Nanobody variants against a HicA family toxin

The surface this nanobody covers on the addiction module toxin, a HicA family protein, is a patch of beta strands and an adjoining loop. It presents histidine, phenylalanine, tyrosine and proline rings among aliphatic and polar side chains. Every structure and binding effect described here is computed, not measured.

Target sequence: MGRLAGFSYKEIIKILKSFGFVFHRQAAGRHEIWFNPDTNRYTTIPNHSGDMPEGTLRAILRQAGISPDEFLERS

Starting nanobody: QLQLVESGGGLVQAGGSMRLSCAASGSGDIYLSGWHRQAPGKQRELVAAIYKDYIKYDDSVKGRFTISRDNTKNTVYLQMNSLKVEDTAVYYCARNVPEPGRGTTYWGQGTQVTVSS

In silico complex, binder last:
């Protein structure tokens, strides 16, 4: 069981907001672009029901410049 | 190709006011936008930045300068009031364009602001 399993879209957004991310715009499909004006980082987040796939969350955090440890500390 | 056109600089007496404009050509995406300034012999420093409801000012200009944006004209403004001689610098507008992971910053050519006592 991976460390980044079991997070929903809502939980992920709440944590990203604590890092300073704000909604930027809607992209294709159910994808949203979120932006942190303090770090100049963009990340793309799918907005769907259920748990976010662990690999998808890992990619979101990499683009956001957030380590898994930093993310989990705020979970 | 993103092009930034700055205007509004010039000579003004201390205590006076001036408004800088930065019009951007191209996409209508909302960018992190801002103004930086560089005085002779000094490093370029942030003056103000704006992105949607996010606004940041350097402490030296807080209460005197106001950044704003008109999205219909794709233009960012810097209203400078109560100008001081130490505000004399070349002012550069900047826009951040989205890229995966990190945005790229584009700069205008700069406009001189000279505050005389």
């Amino acid at each position: 069981m991976g460390r980044l399993a079991g997070f929903s879209y809502k939980e992920i957004i709440k944590i990203l907001k604590s890092f300073g991310f704000v909604f930027h715009r809607q992209a294709a499909g159910r994808h949203e672009i979120w932006f942190n004006p303090d770090t100049n980082r963009y990340t793309t987040i799918p907005n769907h029901s259920g748990d976010m796939p662990e690999g998808t969350l890992r990619a979101i955090l990499r683009q956001a410049g957030i380590s898994p440890d930093e993310f989990l500390e705020r979970s | 190709q993103l092009q930034l056109v700055e205007s509004g600089g010039g000579l003004v007496q201390a205590g006076g006011s001036m408004r800088l404009s930065c019009a951007a050509s191209g996409s209508g995406d909302i960018y992190l936008s801002g103004w930086h300034r560089q005085a002779p012999g000094k490093q370029r420093e942030l003056v103000a930045a704006i992105y949607k409801d996010y606004i940041k000012y350097d402490d030296s200009v807080k209460g005197r300068f106001t950044i704003s944006r008109d999205n219909t004209k794709n233009t960012v403004y810097l209203q400078m009031n109560s100008l001081k001689v130490e505000d004399t610098a070349v002012y550069y507008c900047a826009r951040n364009v989205p890229e995966p992971g990190r945005g790229t910053t584009y700069w205008g050519q700069g406009t001189q602001v000279t505050v005389s006592s």

Numbering is sequential along each chain and follows no antibody scheme. The target's strands contribute V22, F23, H24, R25, I33, F35, N40 and Y42, and its loop adds P37. Each mutant is made from the current lead, initially the starting nanobody, and compared with it.

The first mutant changes Y to H at position 51, in CDR2. The starting nanobody cannot be placed reliably on the target, so the tyrosine's contacts are unknown. Predicted binding is reduced, and the mutation is dropped. The mutant's placement is also uncertain, leaving no structural explanation.

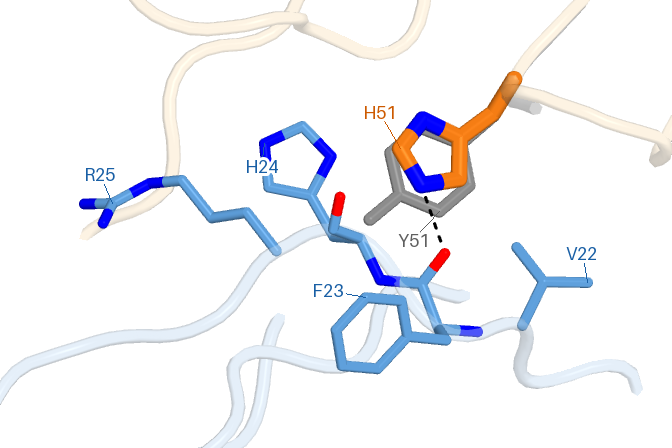
Y to H at position 51 near target V22, F23, H24 and R25, with the old binder laid onto the new pose, the old side chain gray, the new one orange and target residues blue. The close-ups each come from a single predicted structure, whose polar contacts are dashed; the description keeps to bonds found in a majority of the models.

Also in CDR2, Y to I at position 54 replaces another tyrosine with no assignable partners. Predicted binding is essentially unchanged, and the current lead stays. There is still no dependable model of the complex to interpret.

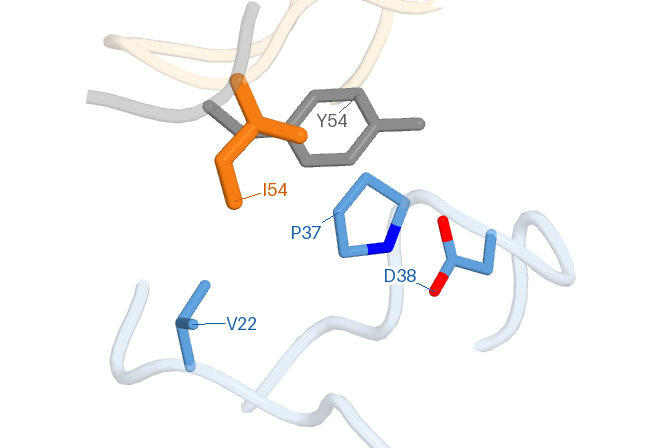
Y to I at position 54, with target V22, P37 and D38.

In CDR3, N to V at position 96 removes a polar side chain whose contacts are likewise unknown. The mutation is predicted to improve binding, and this mutant becomes the current lead. The nanobody now takes a defined position, with its V96 just grazing target F35 and N40. So little contact suggests an indirect effect, perhaps on the shape of CDR3 in this sequence.

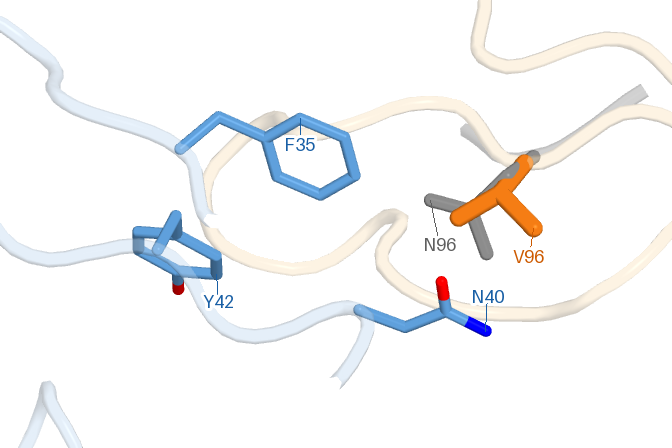
N to V at position 96, with target F35, N40 and Y42.

In CDR1, L to W at position 32 enlarges a residue that rests against target F35 and P37. Computed binding goes up, and the mutation is carried forward. The tryptophan keeps both contacts, reaches target N40, and hydrogen bonds to N40 and the backbone of P37. Binder V96 gains contact and a backbone hydrogen bond with target Y42, while binder P98 leaves target H24. The indole probably suits this spot because it offers both a broad face and a hydrogen bond donor.

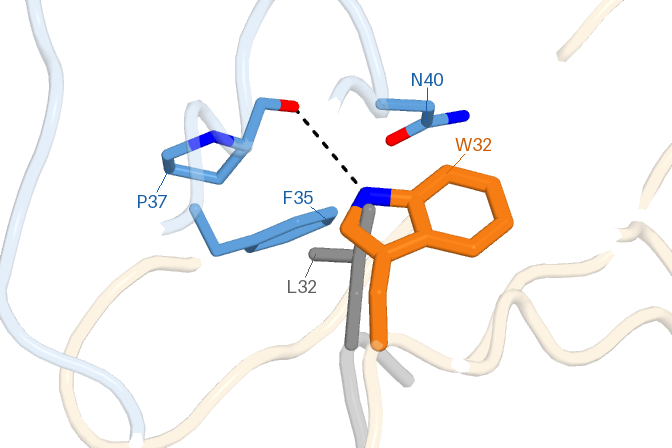
L to W at position 32, with target F35, P37 and N40.

G to I at position 103 adds a branched side chain where CDR3 only brushes target Y42. This is predicted to impair binding severely and is not kept. The nanobody loses its defined placement, possibly because the loop, as arranged in the current lead, needs glycine's flexibility or small size.

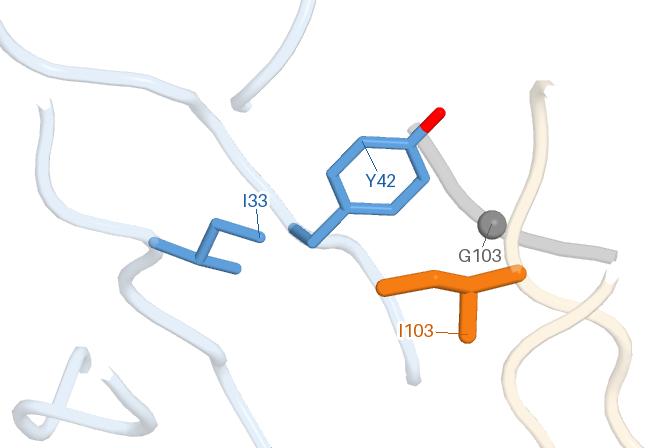
G to I at position 103, with target I33 and Y42.

The next mutant combines V to N at position 96, P to L at position 98 and G to I at position 103. All three old residues meet target Y42, the glycine only faintly, and the valine also touches target N40. Computed binding goes down sharply, so the current lead stands. No reliable complex emerges, and the loss cannot be assigned to one mutation.

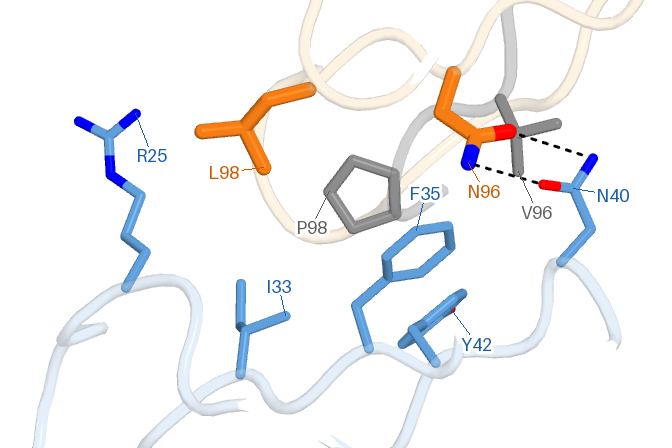
V to N at position 96 and P to L at position 98, with target R25, I33, F35, N40 and Y42.

Another combination joins W to L at position 32 with P to L at position 98 and G to I at position 103. The tryptophan engages target F35, P37 and N40, while the other two lie by target Y42. Predicted binding is greatly reduced, and none is kept. In a shifted pose, binder L32 touches only target F35, and binder V96 loses its hydrogen bond to target Y42. Binder L98 and I103 both meet that tyrosine, but apparently do not make up for the lost interactions.

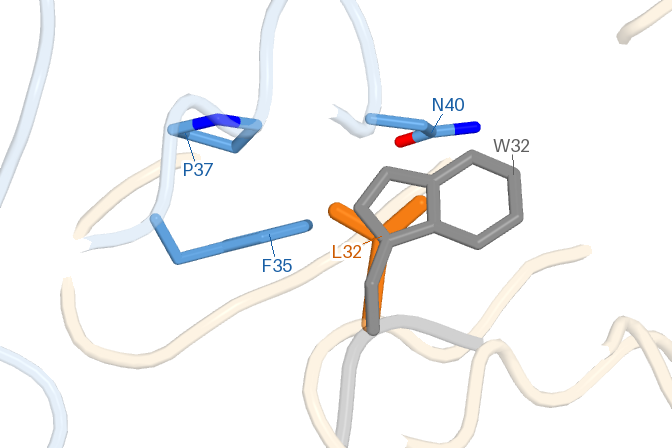
W to L at position 32, with target F35, P37 and N40.

Y to N at position 51 replaces a ring that, in the current lead, lies against target H24, F35 and P37 and hydrogen bonds to H24. The change is predicted to weaken binding greatly and is set aside. The mutant has no trustworthy pose. Asparagine can form hydrogen bonds, but is probably too short to span these target rings.

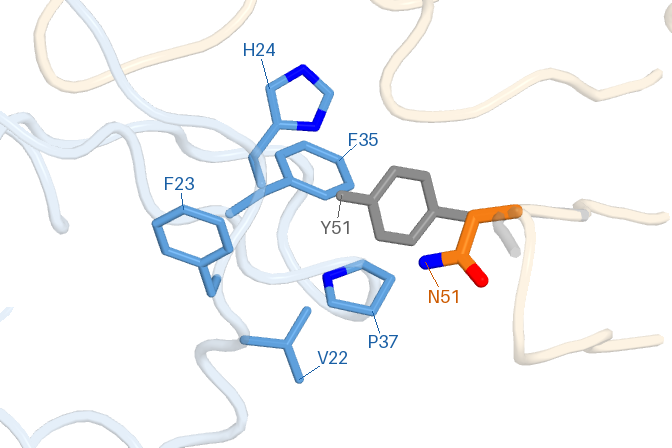
Y to N at position 51, laid onto the earlier design's pose, with target V22, F23, H24, F35 and P37.

Next door, K to Y at position 52 exchanges a lysine that hydrogen bonds to the backbone of target F23 and H24. Computed binding goes down steeply, and lysine stays. The new contacts cannot be determined, but a rigid ring plausibly cannot reach the strand's backbone as a flexible amine can.

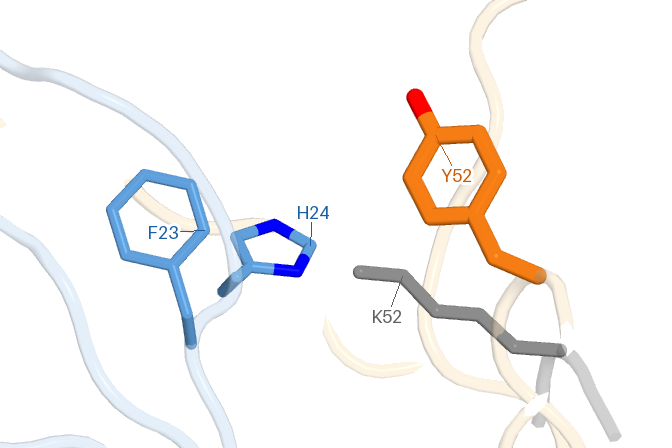
K to Y at position 52, with target F23 and H24.

In CDR1, Y to L at position 31 alters a residue that leans on target H24. This is predicted to diminish binding, so the current lead is retained. Leucine touches target H24 and F35, and binder D29 and E99 gain hydrogen bonds to target H24 and Y42, respectively. Binder V96, however, loses its hold on target Y42, which may outweigh those gains.

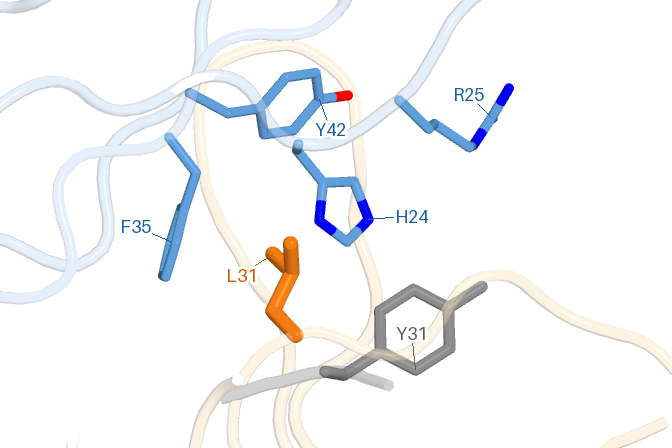
Y to L at position 31, with target H24, R25, F35 and Y42.

T to P at position 104 changes a CDR3 residue with no lasting contact with the target. Predicted binding is reduced, and threonine stays. Proline makes no consistent contact either, yet binder Y31 parts from target H24 and binder V96 from target Y42. Its constrained backbone may reshape the loop and disturb contacts at a distance.

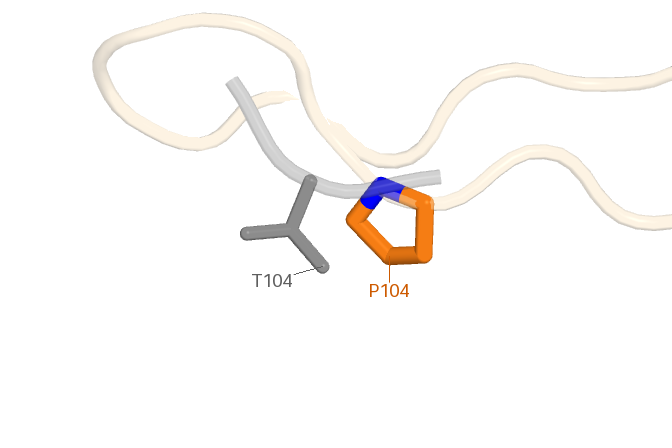
T to P at position 104, with no target residue close enough to draw.

V to D at position 96 puts a charge where valine touches target N40 and Y42 and makes a backbone hydrogen bond to the latter. The mutation is predicted to impair binding heavily and is discarded. The complex becomes uncertain, perhaps because a carboxylate is costly to shield from water beside these uncharged residues.

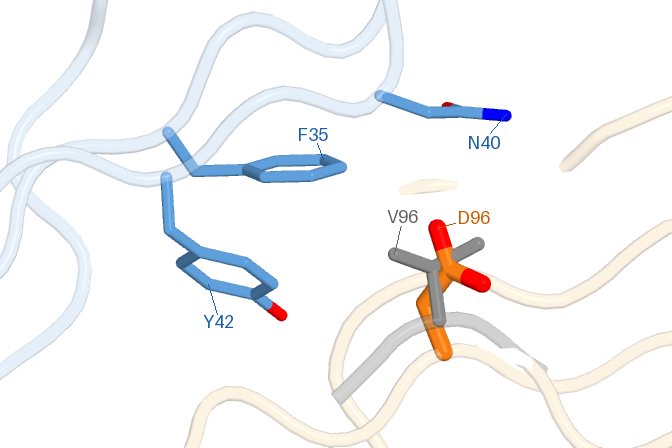
V to D at position 96, laid onto the earlier design's pose, with target F35, N40 and Y42.

Y to L at position 31, V to N at position 96 and G to I at position 103 are then made together. The tyrosine contacts target H24, the valine target N40 and Y42, and the glycine skims Y42. The set is predicted to boost binding and becomes the current lead. The pose shifts: binder I103 now covers target N40 and Y42, binder N96 hardly reaches N40, and binder L31 meets target H24 and F35. Binder D29 and E99 gain hydrogen bonds to target H24 and Y42, while binder W32 and Y54 lose theirs to target N40 and D38. The mutations at 31 and 103 are each unfavorable alone, so the benefit belongs to the combination, possibly because isoleucine takes over the valine's role.

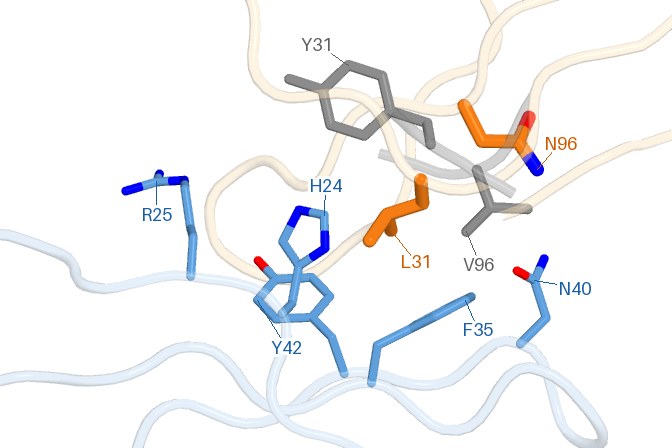
Y to L at position 31 and V to N at position 96, with target H24, R25, F35, N40 and Y42.

The following mutant carries L to I at position 31, Y to F at position 51 and K to R at position 56. The leucine and tyrosine share target H24 and F35, the tyrosine also meets target P37, and the CDR2 lysine has no stable partner on the target. Computed binding goes down markedly, and the set is dropped. Each change is conservative, and without a credible pose their effects cannot be separated.

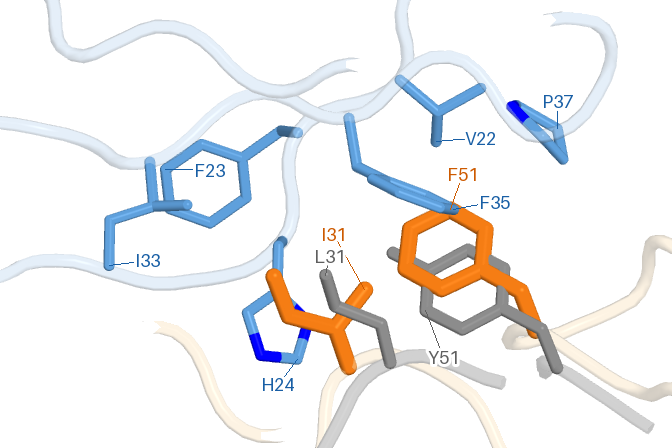
Y to F at position 51 and L to I at position 31, with target V22, F23, H24, I33, F35 and P37.

Alone, Y to F at position 51 removes the hydroxyl from the residue that hydrogen bonds to target H24. It is predicted to weaken binding, so tyrosine stays. Phenylalanine retains target F35 and P37 but trades H24 for V22, and binder K52 loses its bond to the backbone of target F23. Binder W32 regains its bond to target N40, evidently without compensating. The hydroxyl likely helps align CDR2 along the strand.

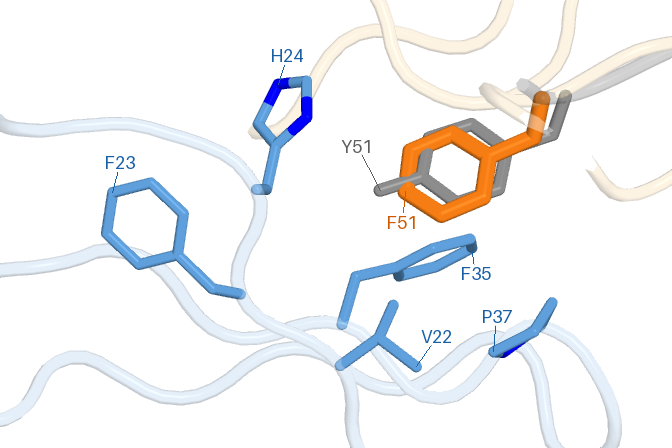
Y to F at position 51, with target V22, F23, H24, F35 and P37.

W to S at position 32, Y to L at position 54 and E to M at position 99 alter all three CDRs. Both aromatics sit against target P37, the tryptophan also covers target F35, and the glutamate's backbone bonds to target Y42. Predicted binding is much reduced, and the mutations are not kept. No clear pose remains. Losing the indole is a plausible cause, though this mutant does not isolate it.

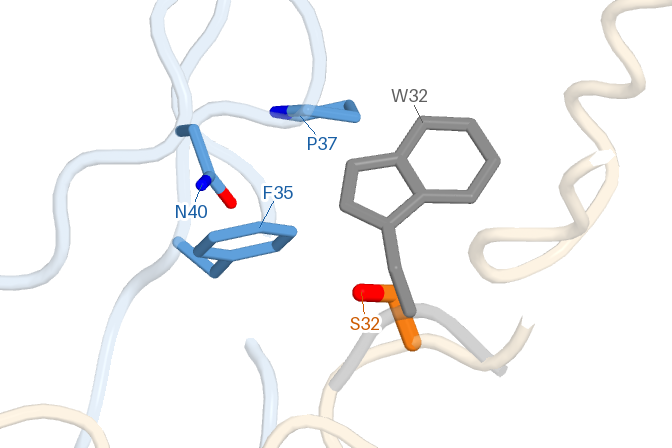
W to S at position 32, laid onto the earlier design's pose, with target F35, P37 and N40.

The best design overall differs from the start by Y to L at position 31, L to W at position 32 and G to I at position 103, with position 96 back at asparagine. Its predicted binding is greatly improved over the start, and its interface is modelled with moderate confidence.

Best design: QLQLVESGGGLVQAGGSMRLSCAASGSGDILWSGWHRQAPGKQRELVAAIYKDYIKYDDSVKGRFTISRDNTKNTVYLQMNSLKVEDTAVYYCARNVPEPGRITTYWGQGTQVTVSS

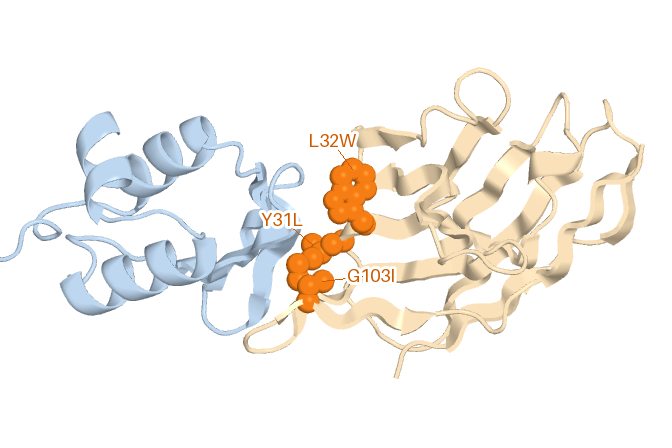
The whole final complex, with the target pale blue, the binder pale orange and side chains that differ from the start as orange spheres.

The predictions favor a binder that covers target F35 and P37 with aromatic rings that can also hydrogen bond: tryptophan at position 32 and tyrosine at 51, the latter bonding to target H24. They favor lysine at 52 for reaching the target's backbone at F23. In the best model, binder D29 also forms a salt bridge with target R25 and binder Y54 rests on target P37, though the value of neither contact is isolated.

At target N40 and Y42, the predictions favor one branched hydrophobic side chain from CDR3: either V96 alongside G103 or, better, I103 together with L31 and N96. Binder P98 and the backbone of E99 complete the latter arrangement. The changes to avoid are smaller or hydroxyl-free residues at 51, tyrosine at 52, aspartate at 96, proline at 104, and L31 or I103 introduced without their partner mutations.